Tuning a nanobody against an HMA domain-containing protein

The target is an HMA domain-containing protein from Verrucomicrobiota, or possibly one domain of it.

Target sequence: MIEIEIYAAGVRNLEKILELDHELEAVPGLRYKVDSNHDIVYLDFDEPTLRIQEIRSIFRKIGLDPRVVGAVPDELNPKSKTQPLHLPS

Starting nanobody, numbered sequentially: QVQLVESGGALVQPGGSLRLSCAASGFTFSNSITRWYRQAPGKEREWVAAILSVGNVTTYEDSVKGRFTISRDDARNTVYLQMNSLKPEDTAVYYCAAVEFESPGGIKLTSRNTHWGQGTQVTVSS

Predicted starting complex, target first:
Amino acid sequence: MIEIEIYAAGVRNLEKILELDHELEAVPGLRYKVDSNHDIVYLDFDEPTLRIQEIRSIFRKIGLDPRVVGAVPDELNPKSKTQPLHLPS
Amino acid sequence: QVQLVESGGALVQPGGSLRLSCAASGFTFSNSITRWYRQAPGKEREWVAAILSVGNVTTYEDSVKGRFTISRDDARNTVYLQMNSLKPEDTAVYYCAAVEFESPGGIKLTSRNTHWGQGTQVTVSS
């Protein structure tokens, strides 16, 4: 199980929760929880199906500014000789 | 365990209306997100509409906004898709899927819709 915490101001808004659900529903083995008091989303992965860049892009697509709480798990930020890293932050 | 059963699909003329039902057993819609999908022959499955039971918040794919309405009836443990002004492009098999929240204090969902029905066929043909 791979866990990451994302702070995104405004994510507890119910319309944003539904927009987030729409973006995440196609991701295999992903579960999430929204902390309705603190604008934090907890993501749980069975396997590293997304990179951190892709996770950030999902939040930005729905108009939010994601901030990782704590460290990015190594599984979501793999090093690769063949994969140039072009992540917006 | 959880079973979702779609019904109400039929052959209708363009401009017509149908109401689809998604009835649940082993599961309660009152604490869930429920989604409708459709898949036309030879096409990828596409999302159509969703309802978040908290606050009854709804959202729709652009092509169905103003024509389709998702709703729920807790007494019957059923979610509906009211489809008005139907077009031939709406022809598809319609599926529902649902996920539960952890409540209170947060919403815990899985991106895997673990419960799909067999679907219900909607055909819009003149």

All structures and binding effects here are model predictions, and experiments might show something different.

Q: What is your best estimate: does T110V strengthen, weaken or preserve binding?

A: Preserves it, by this estimate. In CDR3, T110 hydrogen-bonds to the backbone of target L30 and rests against R31. Valine, similar in shape but without a hydroxyl, keeps only the R31 contact, which suggests the bond is worth little in this pose. The starting design remains the incumbent, the best so far and the base for the next trial.

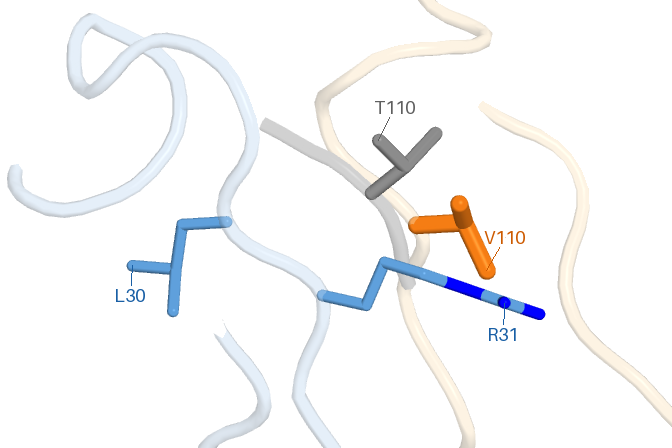
T110V beside target L30 and R31, with the old side chain gray, the new one orange and target residues blue. Throughout, dashed lines are the polar contacts of just the one model drawn; the text goes by what most predictions agree on, which may be fewer bonds.

Q: What happens to affinity when G55T is introduced into the binder?

A: Predicted affinity falls. G55 in CDR2 only grazes target L14, and the threonine variant cannot be placed reliably on the target. The loop may need a backbone shape that glycine adopts more easily. G55 stays.

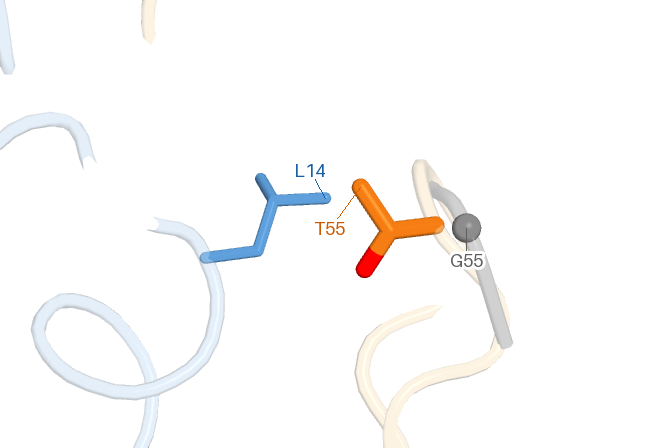
G55T near target L14, with the variant laid onto the earlier design's pose.

Q: Say we engineer R112W into the binder. Gain, loss, or no real change?

A: A predicted gain. R112 in CDR3 touches target G29 and forms a salt bridge with D46, whereas tryptophan lies against target R31 and K33, whose long side chains can suit a flat aromatic ring.

The pose also shifts. Binder I107 moves its backbone pairing from target V34 to S36, binder L109 moves its own from Y32 to V34, and binder A50 leaves target L18. The benefit may come from this new strand alignment as well as from the ring. This variant becomes the incumbent.

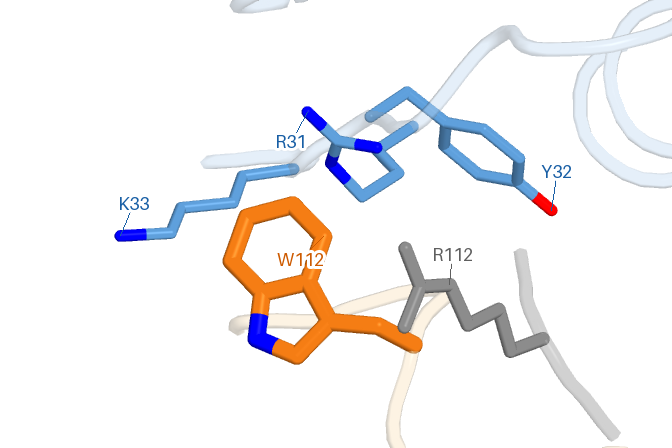
R112W with target R31, Y32 and K33, the old binder laid onto the new pose.

Q: Would you expect R35N/T110E to strengthen, weaken or preserve binding?

A: Weaken it greatly, by this estimate. In the incumbent, R35 of CDR1 forms a salt bridge with target D21 and leans on E25, while T110 of CDR3 now touches target K33. The variant has no dependable pose, and this trial alone cannot divide the blame. Neither mutation is kept.

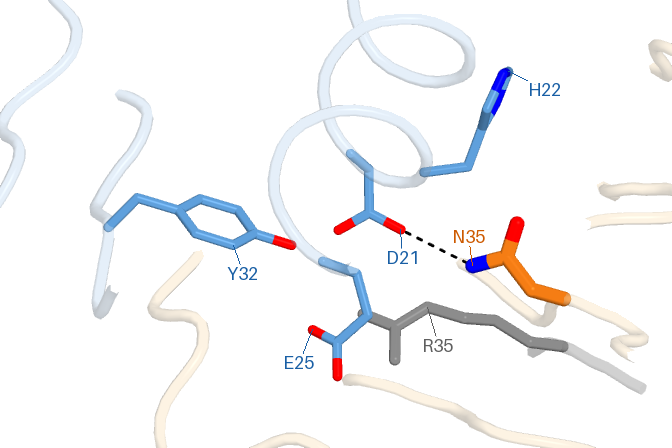
R35N with target D21, H22, E25 and Y32.

Q: What happens to affinity with L52I/T59V?

A: Computed affinity falls. Both CDR2 positions keep their target partners, L14 and L18 for position 52 and L18 for position 59. Elsewhere, binder I33 and L109 lose touch with target D21, and binder R35 shifts its packing from E25 to D21. Small changes of shape appear to unsettle neighbouring contacts. The incumbent stands.

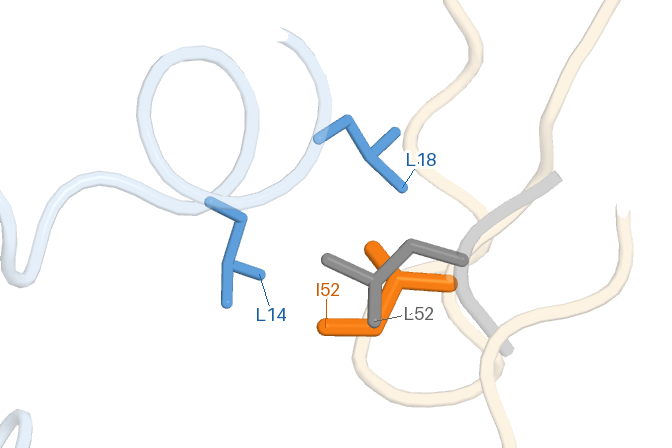
L52I with target L14 and L18.

Q: Say we engineer in R35N alone. Gain, loss, or no real change?

A: A large predicted loss, again without a reliable pose. Short, neutral asparagine cannot replace the salt bridge to target D21, and probably cannot reach E25. This mutation is damaging even without T110E, suggesting that the acidic patch on the target helix needs a long, positive partner. R35 stays.

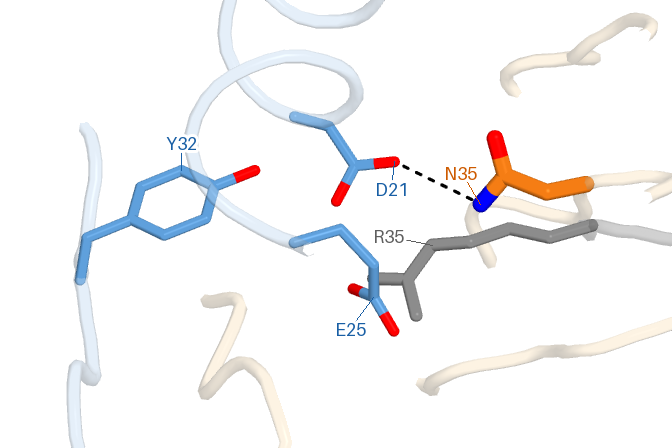
R35N with target D21, E25 and Y32.

Q: By your estimate, does I33L strengthen, weaken or preserve binding?

A: Weakens it, in the prediction. Leucine keeps this CDR1 position's contacts with target L18 and D21, but binder L109 loses its packing against D21, Y32 and V34. Moving the side-chain branch may disturb how CDR3 sits alongside. I33 is retained.

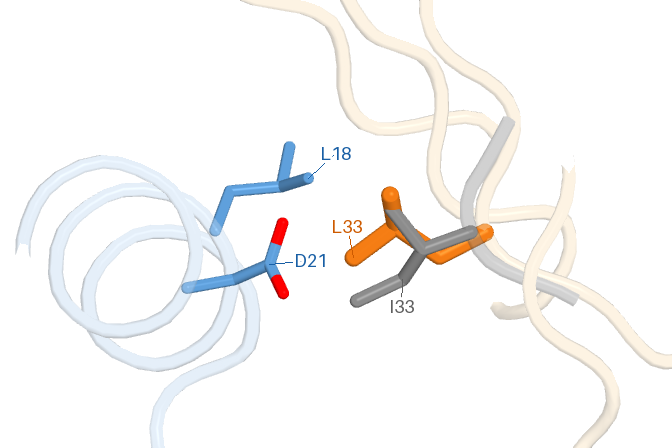
I33L with target L18 and D21.

Q: What happens to affinity when K108T/N113L is introduced?

A: Predicted affinity rises. K108 in CDR3 only brushes target V34 and D35, while threonine settles against K33. Threonine suits extended strands, and it removes a positive charge near that lysine. Binder position 113 has no lasting target contact before or after, and binder L109 loses contact with target Y32. Neither mutation is tested alone, so the credit belongs to the pair, and both enter the incumbent.

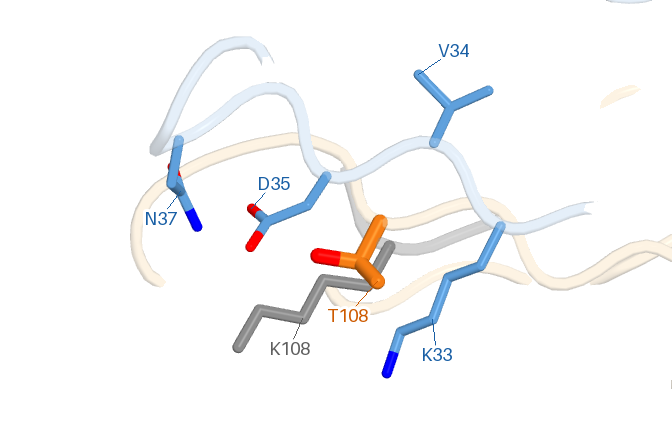
K108T with target K33, V34, D35 and N37.

Q: Say we engineer in S111K. Gain, loss, or no real change?

A: A large modelled loss. S111 in CDR3 nestles against target Y32, hydrogen-bonding to its backbone through both main chain and side chain. Lysine holds no stable contact, and binder L109 also loses its packing against target D21 and V34. A long, charged chain probably cannot fit where the small hydroxyl does. S111 stays.

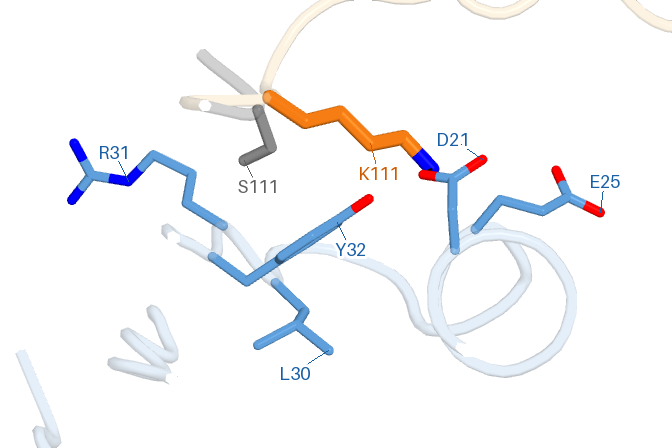
S111K with target D21, E25, L30, R31 and Y32.

Q: Would you estimate that G55N strengthens, weakens or preserves binding?

A: Weakens it greatly, by this estimate. Asparagine, like glycine, only skims target L14, so the contacts do not explain the result. Since threonine also fares poorly here, CDR2 may depend on glycine's backbone freedom. The incumbent is unchanged.

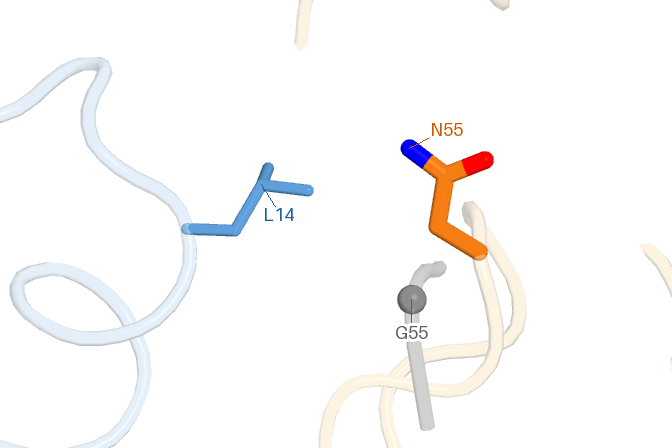
G55N near target L14.

Q: What happens to affinity when T59L is introduced?

A: Computed affinity rises. T59 in CDR2 touches only target L18, while leucine also reaches E19 and H22. The longer nonpolar chain covers more of the helix, which seems to outweigh a lost contact between binder W112 and target Y32. T59L joins the incumbent.

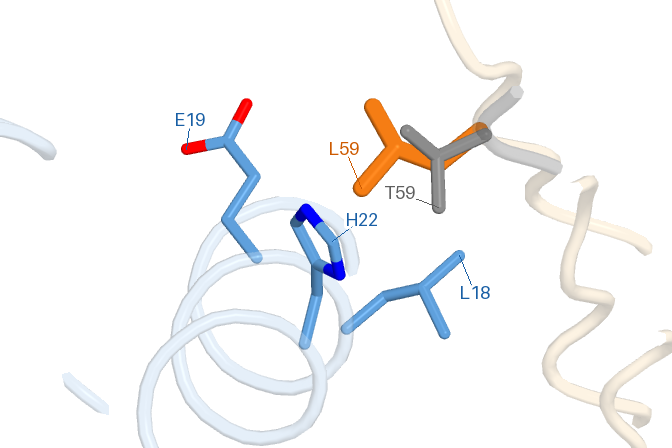
T59L with target L18, E19 and H22.

Q: Say we engineer in L52I by itself. Gain, loss, or no real change?

A: A predicted loss. L52 spans target L14 and L18, but here isoleucine reaches only L18, and binder V57 loses its own L18 contact. Both variants carrying L52I do worse, so this hydrophobic patch appears to prefer leucine's shape. L52 stays.

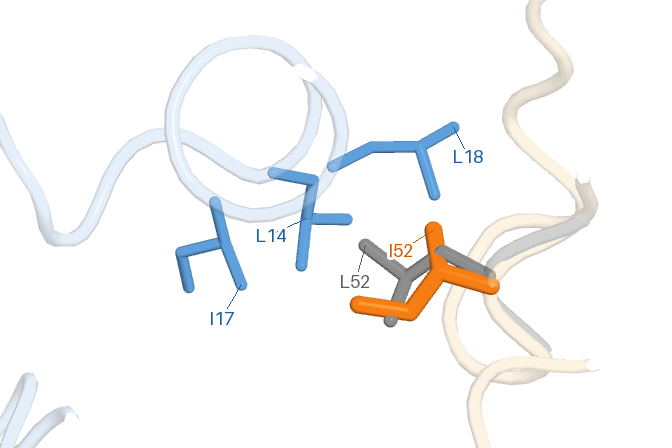
L52I with target L14, I17 and L18.

Q: What is your estimate for T58I/I107L: stronger, weaker or preserved binding?

A: Weaker, by this estimate. Position 58 in CDR2 hardly meets target L18 in either form. In CDR3, L107 keeps the backbone hydrogen bonds to target S36 but lacks isoleucine's contact with I17. Binder L59 also lets go of target H22. The lost packing is a plausible cause, though neither mutation is isolated. Both are dropped.

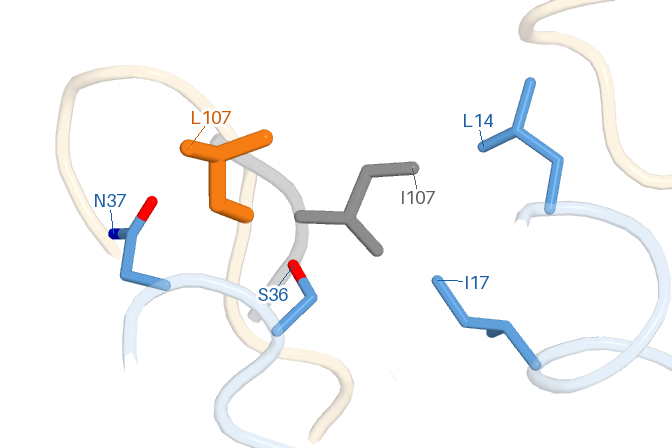
I107L with target L14, I17, S36 and N37.

Q: What happens to affinity with G105T/I107M?

A: Modelled affinity falls. In CDR3, threonine loses G105's faint contact with target N37, while methionine keeps the bonds to target S36 but misses I17. Both replacements of I107 thus give up I17, hinting that isoleucine fits best, although each comes with a second mutation. The incumbent stands.

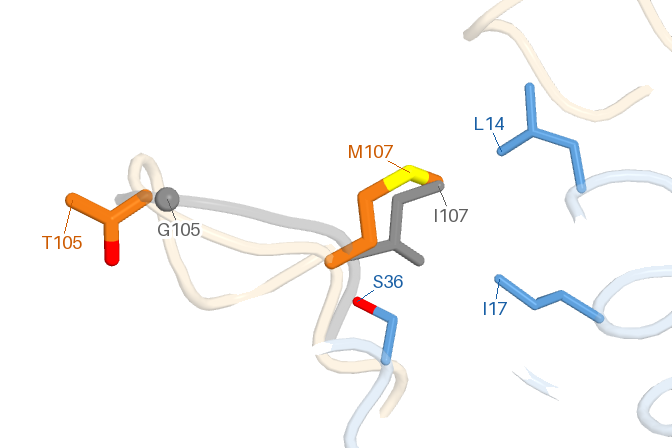
G105T/I107M with target L14, I17 and S36.

Q: Say we engineer in G106A. Gain, loss, or no real change?

A: A computed loss. Alanine gives up this CDR3 glycine's light touch on target N37, while binder L109 regains contact with target Y32. These changes explain little, and the added methyl may instead strain the loop. G106 stays.

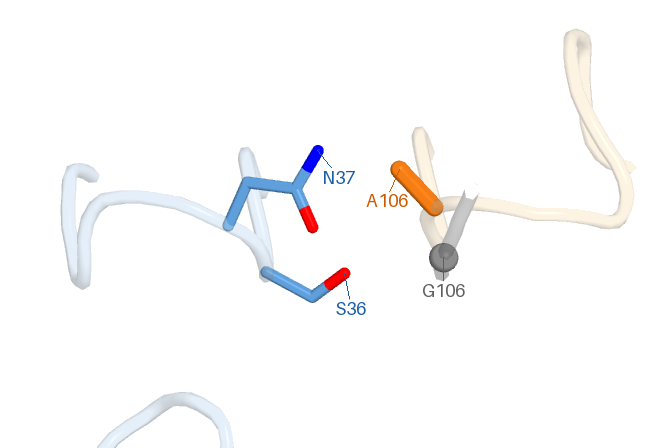
G106A with target S36 and N37.

Q: Would you expect L109E to strengthen, weaken or preserve binding?

A: Weaken it, in the prediction. L109 in CDR3 sits against target D21 and V34 and pairs with the V34 backbone. Glutamate sustains none of this, plausibly because its charge is costly to bury beside acidic D21. Binder I33 also loses target L18, and binder I107 loses I17 and its backbone pairing with S36. L109 is retained.

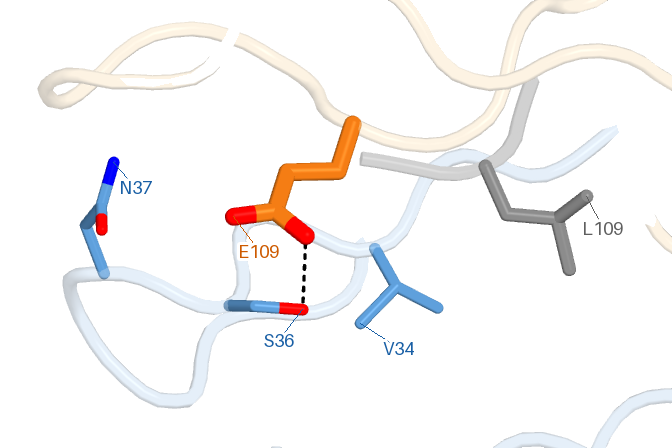
L109E with target V34, S36 and N37, the old binder laid onto the new pose.

The best design overall carries T59L/K108T/R112W/N113L. It is predicted to bind far better than the start, and its interface is modelled with confidence.

Final sequence: QVQLVESGGALVQPGGSLRLSCAASGFTFSNSITRWYRQAPGKEREWVAAILSVGNVTLYEDSVKGRFTISRDDARNTVYLQMNSLKPEDTAVYYCAAVEFESPGGITLTSWLTHWGQGTQVTVSS

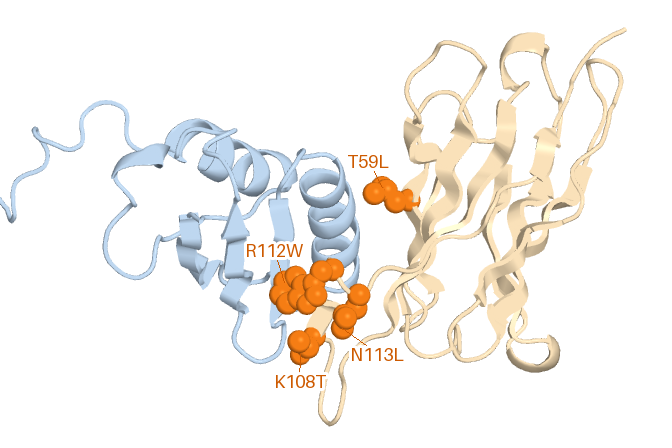
The final complex, with the target pale blue, the binder pale orange and side chains that differ from the start as orange spheres.

Along the target's helix, the predictions favor closely fitted hydrophobic side chains: binder I33, L52, V54 and V57 around target L14 and L18, with binder L59 reaching H22 beside framework W47. At the acidic patch they favor a long positive side chain, binder R35, paired with target D21, while framework Y37 hydrogen-bonds to target E25.

Along the target's strand and the adjoining loop, they favor backbone pairing of binder I107, L109 and S111 with target S36, V34 and Y32, with nonpolar side chains at the first two positions and a small hydroxyl at the third. They also favor aromatic W112 against target R31 and the binder pair T108 and L113. Target K33 meets T108 and forms a salt bridge with binder E102.

In the binder, the predictions argue against trading R35 for a short neutral residue, placing charges at 109 or 111, replacing G55 or G106, or treating leucine and isoleucine as interchangeable.